Fitting an antibody to the loops of a coral esterase

The target, an SGNH hydrolase-type esterase domain-containing protein from stony corals (Scleractinia), posed a problem of mixed chemistry. Its loops offered aromatic side chains and bare glycine backbone, while neighboring helices carried several glutamates. A binder had to cover greasy surface without stranding polar groups.

The target sequence was: MAVRILAFGNSLTEGWCEFGTRFHPYTLKLQNLIESECKTESIDIVNRGVSGETIDEMNARLPEVLDEGGPFDIVIILGGTNDLGMRLDENGEPLFSRLRSLHELALRHSPLSVAVTVPETGYETMDGYTVVREKRLQVNALLKNFVQQCGSKMLVSDLATKLPRESLSDEDRRTLWADHLHFSPAGYDRMGEIIFEDIRHCLSKTLNA

The starting antibody Fv was: VH: EVQLVQSGAEVKKPGASVKVSCKASGYNLFFFFNYWVRQAPGQGLEWIGEIFPLDDKENFNEKFKSRATLTVDTSTSTAYLELSSLRSEDTAVYYCARDFRLDYWGQGTLVTVSS VL: DIQMTQSPSSLSASVGDRVTITCKASQNIDERLAWFQQKPGKAPKGLIYSTSIRQSGVPSRFSGSGSGTDFTLTISSLQPEDFATYYCQQQYDEERTFGQGTKVEIK

Co-folded model of the target and the binder:
Amino acid sequence: MAVRILAFGNSLTEGWCEFGTRFHPYTLKLQNLIESECKTESIDIVNRGVSGETIDEMNARLPEVLDEGGPFDIVIILGGTNDLGMRLDENGEPLFSRLRSLHELALRHSPLSVAVTVPETGYETMDGYTVVREKRLQVNALLKNFVQQCGSKMLVSDLATKLPRESLSDEDRRTLWADHLHFSPAGYDRMGEIIFEDIRHCLSKTLNA
Amino acid sequence: EVQLVQSGAEVKKPGASVKVSCKASGYNLFFFFNYWVRQAPGQGLEWIGEIFPLDDKENFNEKFKSRATLTVDTSTSTAYLELSSLRSEDTAVYYCARDFRLDYWGQGTLVTVSS
Amino acid sequence: DIQMTQSPSSLSASVGDRVTITCKASQNIDERLAWFQQKPGKAPKGLIYSTSIRQSGVPSRFSGSGSGTDFTLTISSLQPEDFATYYCQQQYDEERTFGQGTKVEIK
């Protein structure tokens, strides 16, 4: 039986590039890396990223994705970038609560849910938007704590720390980031590498069971 | 509540310009595409272009690229379409919409170009 | 240039009928297709994006399917408020092309 992985999210999962005219999802690289490591196994990665979606829209969509496309052995969820700027007077707790709901639903349909931390944005250092950075950091901290409390049912992939934006050299930033929100194709490949490294130990257990 | 309210109807002569406004409420224009579509009388929908203020990027239907300008003023929550060098075939209802999914639409602005 | 061709151009149907509208792209557009409803004198209304995902508040009788070049909008049980013109739109390239429309009329 193939190991089935759902990649669920928004533009960063769909692989949005070039003003929405090209898509280069991280799941392409992830597929290649898993196939290279697990040469005897069939791996089916289903990408259900939809650009522009908020977490509320993702919560509304996920039940049908799980019912129609399932069962999945692993569900990987990245969301929240589109939400960060929408309610500047809210802290990260309401956004985290909506992210938690996604993972709780995923765990009713899958034995493993992977939480990808919300990466940096290029606008969070601009005047009027520095509260977005604080919200993002709080959401990521809450998400990591939640994953720890869930034990072996959840993993975190700390994309936000491992693929930064502002601390990169200008050359590295231009290589990995296409704009204030989105990666370049090379950035999406790097995201695939990061997620692979963070989940590969669970793939060995699943494939060998 | 998300709403898009457009400026009133315009009558123009060939060669003139028109500027249609689209005032948004219930959300922050900075984070959303502002999308423009038109519909000539008795015809279908025609995409004009879009602007995404967050990335400071515009994209146009090639047909309009030389004559259309899209702007957003986030301080007034208003998007604008300016179309220059008007011709009689530019007579249409002009719509603004939110997001590339076009989830909310303005009520439309009739622009009539006649001599 | 990606051209979008809808079929039929118009149809007559009764309340309760199952209605199927097709949209063909001149090249592969993956699943980057949206559907819109427009009533006379009104702005269009979004129905479906990404081929099959209903916009908020759209009744479950509306469904979309397809991939690549061939796409379908289905209304499982036509209601009086569904008599309108329906448009598809490709969102794959920078032209964002609409289909020519399909008018659904009361029989």

All structures and binding outcomes here came from computational prediction, not measurement. Numbering runs sequentially along each chain, without an antibody numbering scheme. Binder residues are labelled VH or VL, and all others belong to the target. Each candidate was built on, and compared with, the best so far, called the working design.

Were the binder to take on VL Tyr92 to Phe, the predicted result would be essentially no change in binding. Both rings only grazed Gly20 and Thr21 from CDR-L3, so the hydroxyl apparently had little to do. The starting sequence remained the working design.

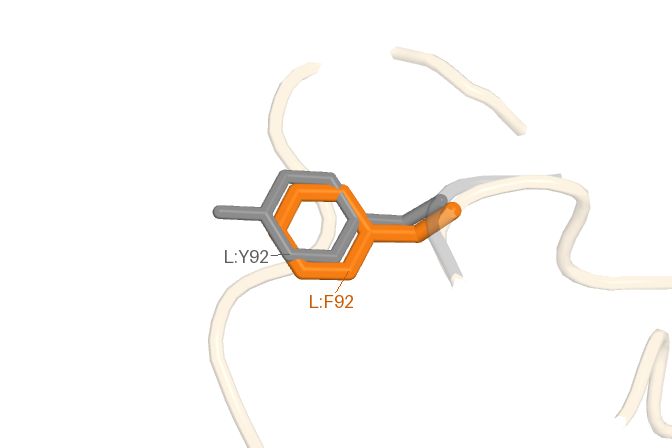
VL Tyr92 to Phe, with the old side chain gray and the new one orange; target residues, blue in these close-ups, are too distant to appear here. Throughout, dashed lines are the polar contacts of just the one model drawn; the discussion ignores those that don't recur across predictions.

Relative to the working design, VH Lys57 to Tyr with VL Glu94 to Leu seemed in the model to favor complex formation greatly. Old and new side chains had the same partners, Phe19 for VH 57 and Thr21 for VL 94. An aromatic ring plausibly suited a phenylalanine, and leucine a threonine's methyl group, better than charged side chains had. Their shares could not be separated, and both were carried forward.

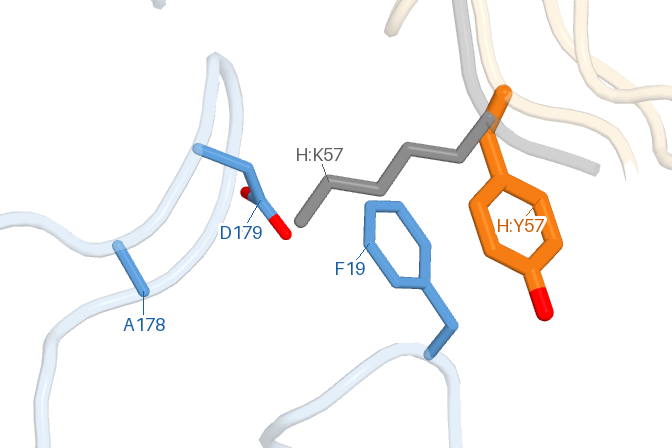
VH Lys57 to Tyr beside target Phe19, Ala178 and Asp179.

For the variant with VH Phe32 to Trp and VH Tyr57 to Trp, predicted binding deteriorated. VH Trp57 still lay against Phe19, but VH 32 traded packing on Met86 for a glancing touch of Asn82, and VH Asn28 lost its hydrogen bond to Tyr129. The bulkier rings may have unsettled CDR-H1, and neither was kept.

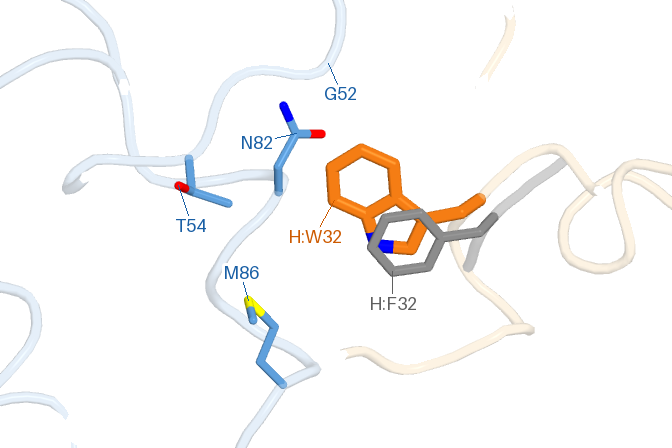
VH Phe32 to Trp near target Gly52, Thr54, Asn82 and Met86.

In this binder, VL Glu95 to Pro boosted predicted binding. Neither residue made steady contact with the target, and VH Phe32 actually left Met86, so contacts did not explain the gain. Proline, common here in kappa light chains, may have steadied CDR-L3. It joined the working design.

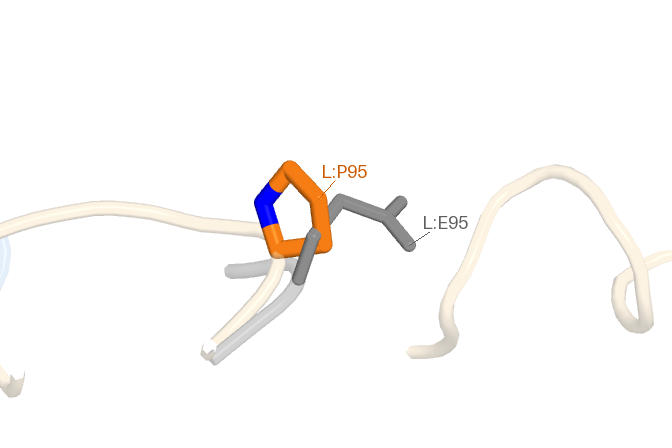
VL Glu95 to Pro, with no target residue near enough to draw.

The mutant combining VH Phe31 to Trp, VH Asp55 to His and VL Tyr92 to Asn was expected to bind far less avidly. VH Trp31 added Leu84 to its existing partners, Gly85, Tyr123 and Tyr129. VH His55 kept the hydrogen bond to the His180 backbone and removed a like-charge pairing with Asp179, while VL 92 stayed marginal. VH Phe52 lost touch with Phe19, but little else accounted for so large a drop. The candidate was discarded.

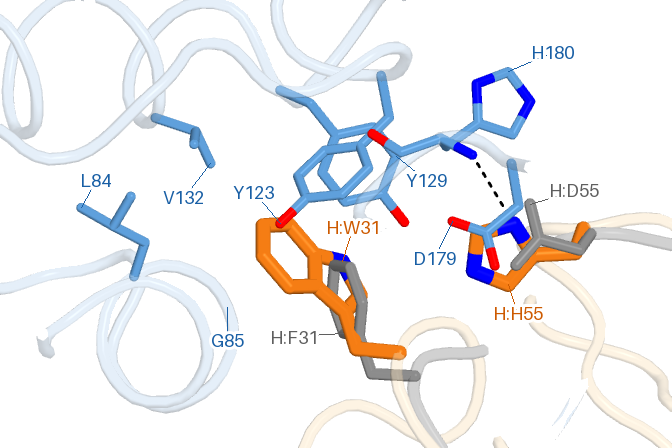
VH Asp55 to His and VH Phe31 to Trp, with target Leu84, Gly85, Tyr123, Tyr129, Asp179 and His180.

Were the binder to adopt VH Phe52 to Tyr, VH Phe100 to Pro and VL Gln91 to Phe, predicted binding would improve. VH 52 stayed on Phe19, and VL 91, which had merely brushed Gly20, now rested on Phe23. VH Pro100 gave up Trp16 and Gly52, retaining only Ser51. Next door, VH Arg101 moved its backbone-directed hydrogen bond from Gly52 to Ser51 and gained Val50, while VL Tyr49 gained a hydrogen bond to Glu14. The new aromatic pairing and a reseated CDR-H3 could each have helped. All three mutations were retained.

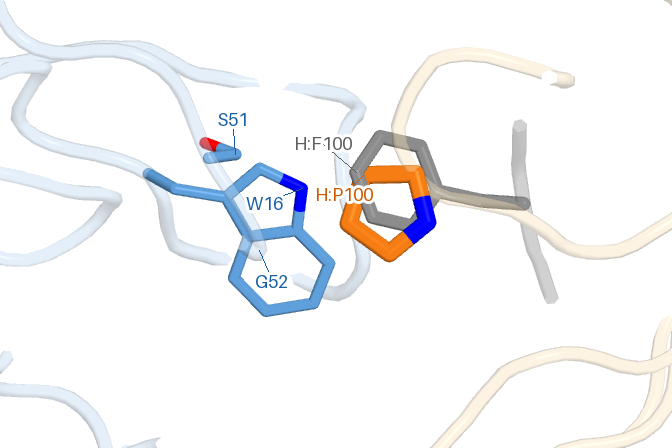
VH Phe100 to Pro beside target Trp16, Ser51 and Gly52.

Relative to the working design, VH Phe33 to Leu with VL Tyr49 to Trp appeared to disfavor the modelled complex strongly. VH 33 went from packing on Trp16 and Phe19 to scarcely reaching Phe19. VL Trp49, lacking tyrosine's hydroxyl, lost the Glu14 hydrogen bond along with the Val50 contact, and the salt bridge from VL Arg54 to Glu68 also broke. Either mutation could have been responsible, and both were dropped.

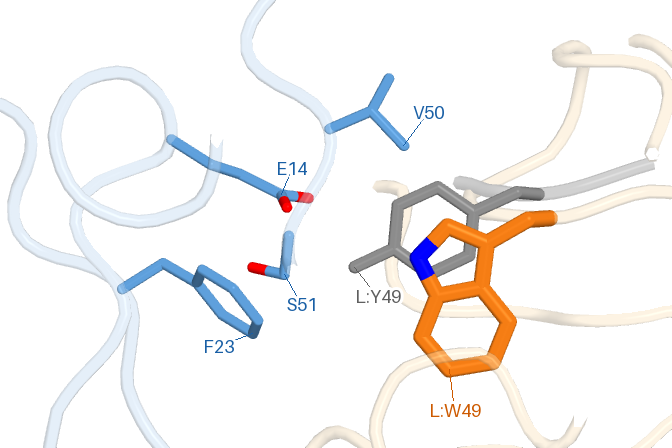
VL Tyr49 to Trp near target Glu14, Phe23, Val50 and Ser51.

For the VL Glu31 to Thr variant, computed binding persisted about unchanged. Neither side chain engaged the target steadily, which may be why removing the charge made no difference. The working design stood.

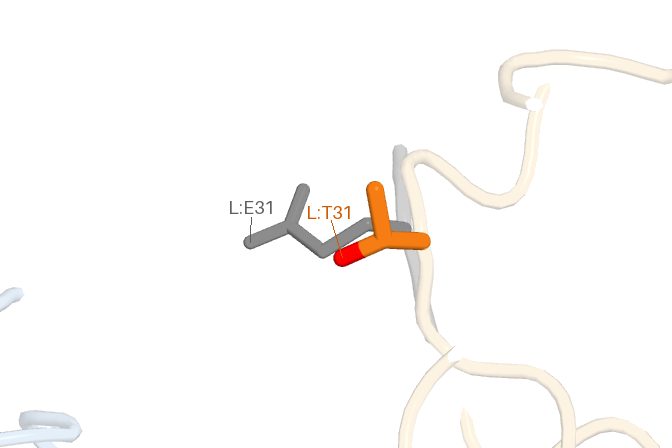
VL Glu31 to Thr, with no target residue within drawing range.

In this binder, VH Leu54 to Phe, VH Pro100 to Leu and VL Arg54 to Lys together reduced predicted binding sharply. VH Phe54 added Gly122 and Met126 to leucine's partners, Tyr123, His180 and Leu181. VH Leu100 reached Trp16 as well as Ser51, and VL Lys54 preserved the salt bridges to Glu64 and Glu68. The contacts left the loss unexplained, though crowding or the removal of proline's rigidity was possible. None was kept.

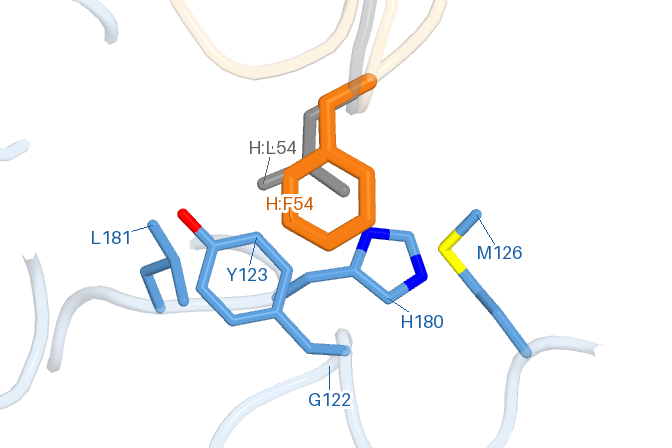
VH Leu54 to Phe among target Gly122, Tyr123, Met126, His180 and Leu181.

The mutant with VH Phe33 to Ala and VL Thr51 to Ala was predicted to bind much as the working design did. VL 51 had no steady contact in either form. VH 33 lost Trp16 and Phe19, but VH Tyr52 picked up Trp16 and VH Asn59 hydrogen-bonded to the Phe19 backbone, perhaps compensating. The ring thus looked dispensable, which cast more suspicion on VL Trp49 in the earlier pair. The working design was unchanged.

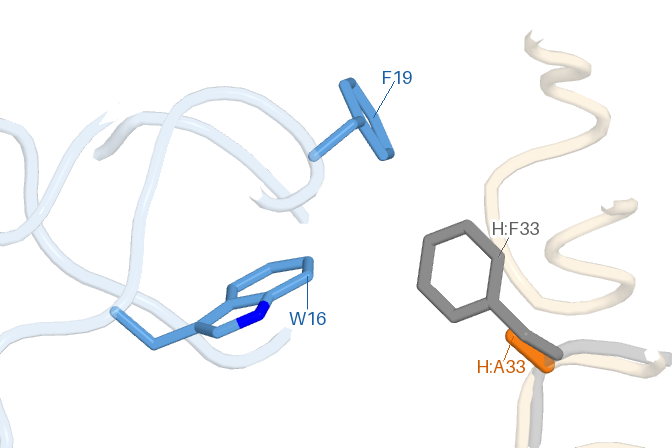
VH Phe33 to Ala beside target Trp16 and Phe19.

Were the binder to carry VH Asn28 to Ile, VH Pro100 to Gln and VL Tyr49 to Ala, the model indicated a loss of binding. VH 28 exchanged its Tyr129 hydrogen bond for packing on Gly85 and Leu88, and VH 100 left Ser51 to hydrogen-bond with Trp16. VL Ala49 lost Glu14 and hardly reached Val50. The new contacts apparently did not repay those surrendered, and the candidate was set aside.

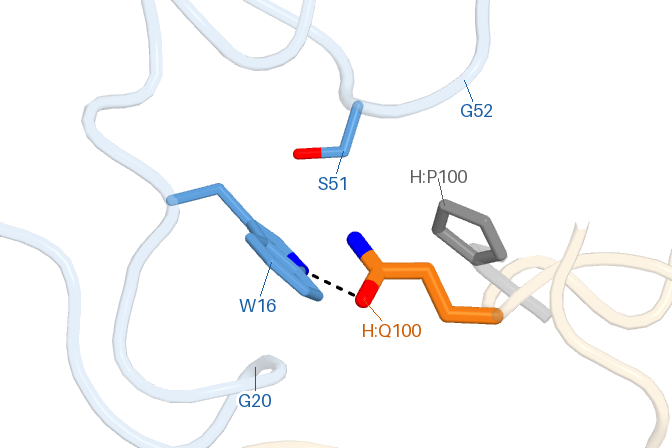
VH Pro100 to Gln near target Trp16, Gly20, Ser51 and Gly52.

Relative to the working design, VH Tyr52 to Trp, VH Pro100 to Tyr and VH Arg101 to Leu seemed to disfavor the predicted complex. VH Trp52 spread from Phe19 onto Trp16, Asp179, Leu181 and His182, and VH Tyr100 added Trp16, Gly20 and Phe23. VH Leu101 kept Val50 but forfeited the Ser51 hydrogen bond and Glu57 salt bridge, although VH Arg98 took over the latter. Broader packing may not have offset the polar losses. These mutations were not adopted.

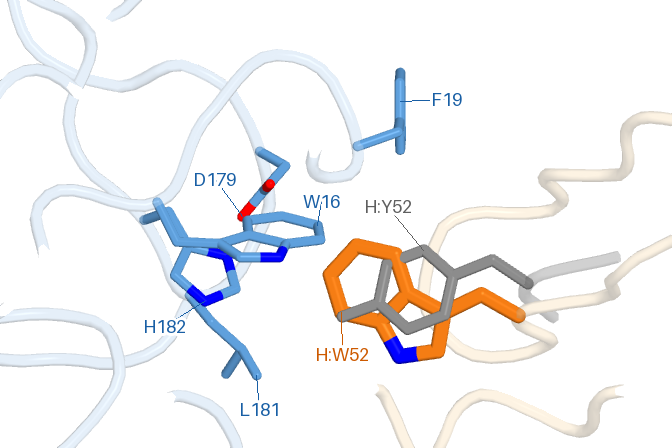
VH Tyr52 to Trp with target Trp16, Phe19, Asp179, Leu181 and His182.

For the variant with VH Phe33 to Asp, VH Leu54 to Trp and VL Arg32 to Asp, predicted binding deteriorated severely. The model could not place the binder reliably, so the new contacts were unknown. VL Arg32 had formed a salt bridge with Glu14 and lain against Phe23, and an aspartate there might repel that glutamate. Charge beside Trp16 and Phe19, or extra bulk near Tyr123, might also have hurt. The candidate was abandoned.

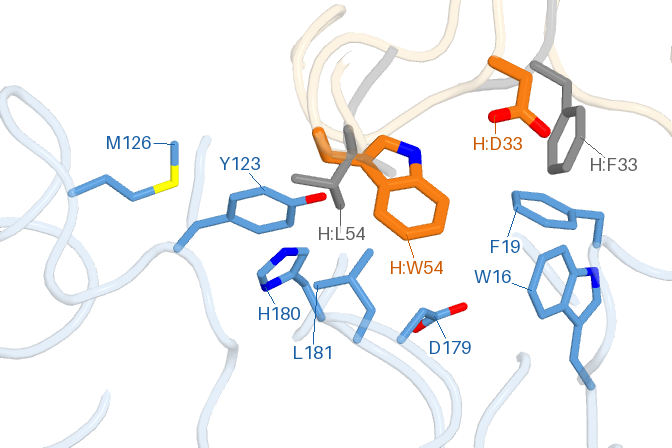
VH Leu54 to Trp and VH Phe33 to Asp, with target Trp16, Phe19, Tyr123, Asp179, His180 and Leu181.

In this binder, VH Phe33 to Val, VH Leu54 to Arg and VL Arg96 to Trp lowered predicted binding. VH Val33 fell out of steady contact, as the tolerated alanine had. VH Arg54 kept leucine's partners but brought a charge among them, and neighboring VH Asp55 lost a hydrogen bond to His180. VL 96 swapped its hydrogen bond to the Gly20 backbone for packing on Gly20 and Thr21. The lost polar contacts were a plausible cause, and the working design stayed as it was.

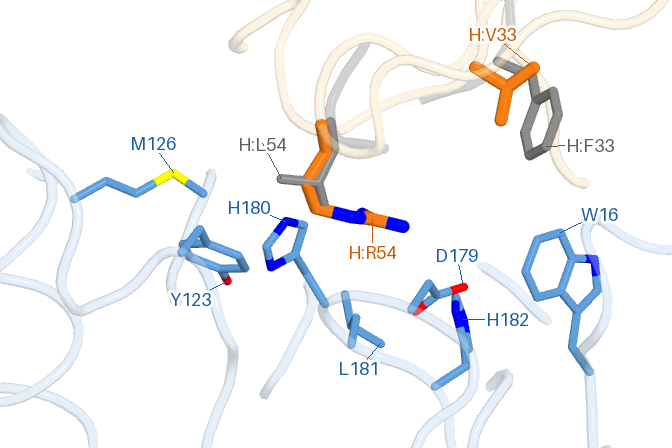
VH Leu54 to Arg and VH Phe33 to Val, with target Trp16, Tyr123, Asp179, His180 and Leu181.

The best design overall therefore carried VH Tyr52, Tyr57 and Pro100 with VL Phe91, Leu94 and Pro95. It had a confidently modelled interface and was predicted to bind far better than the start.

Its sequence was: VH: EVQLVQSGAEVKKPGASVKVSCKASGYNLFFFFNYWVRQAPGQGLEWIGEIYPLDDYENFNEKFKSRATLTVDTSTSTAYLELSSLRSEDTAVYYCARDPRLDYWGQGTLVTVSS VL: DIQMTQSPSSLSASVGDRVTITCKASQNIDERLAWFQQKPGKAPKGLIYSTSIRQSGVPSRFSGSGSGTDFTLTISSLQPEDFATYYCQQFYDLPRTFGQGTKVEIK

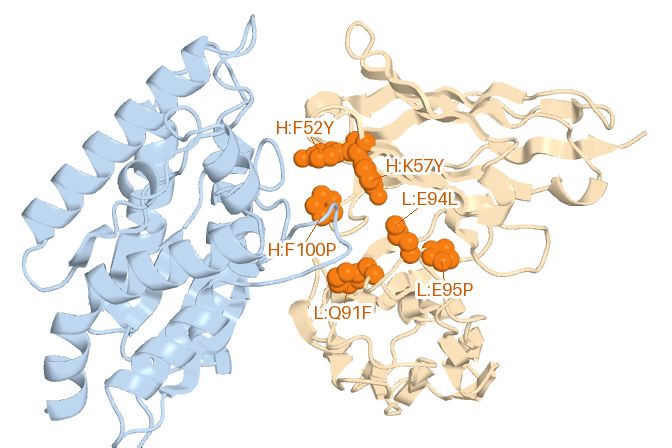
The final complex, with the target pale blue, the binder pale orange and side chains that differ from the start as orange spheres.

For this target, the predictions favored moderately sized, uncharged side chains on the exposed loops: tyrosines at VH 52 and 57 around Phe19, phenylalanine at VL 91 on Phe23 and leucine at VL 94 on Thr21. VH Phe31 and VH Leu54 covered the Tyr123 patch, and prolines were favored at VH 100 and VL 95. Only VL Pro95 was shown to help on its own.

The preferred design also answered the glutamates, pairing VL Arg32 and VL Tyr49 with Glu14, VH Arg101 with Glu57, and VL Arg54 with Glu64 and Glu68. Hydrogen bonds ran from VH Asn28 to Tyr129, VH Asp55 to His180 and VL Arg96 to Gly20. VL 31, VL 51 and VH 33 each tolerated a smaller residue, and VL 92 could spare its hydroxyl. The predictions argued against trading away the polar contacts or adding bulk merely to touch more surface. Every candidate that introduced a tryptophan fared worse, though always in company with other mutations.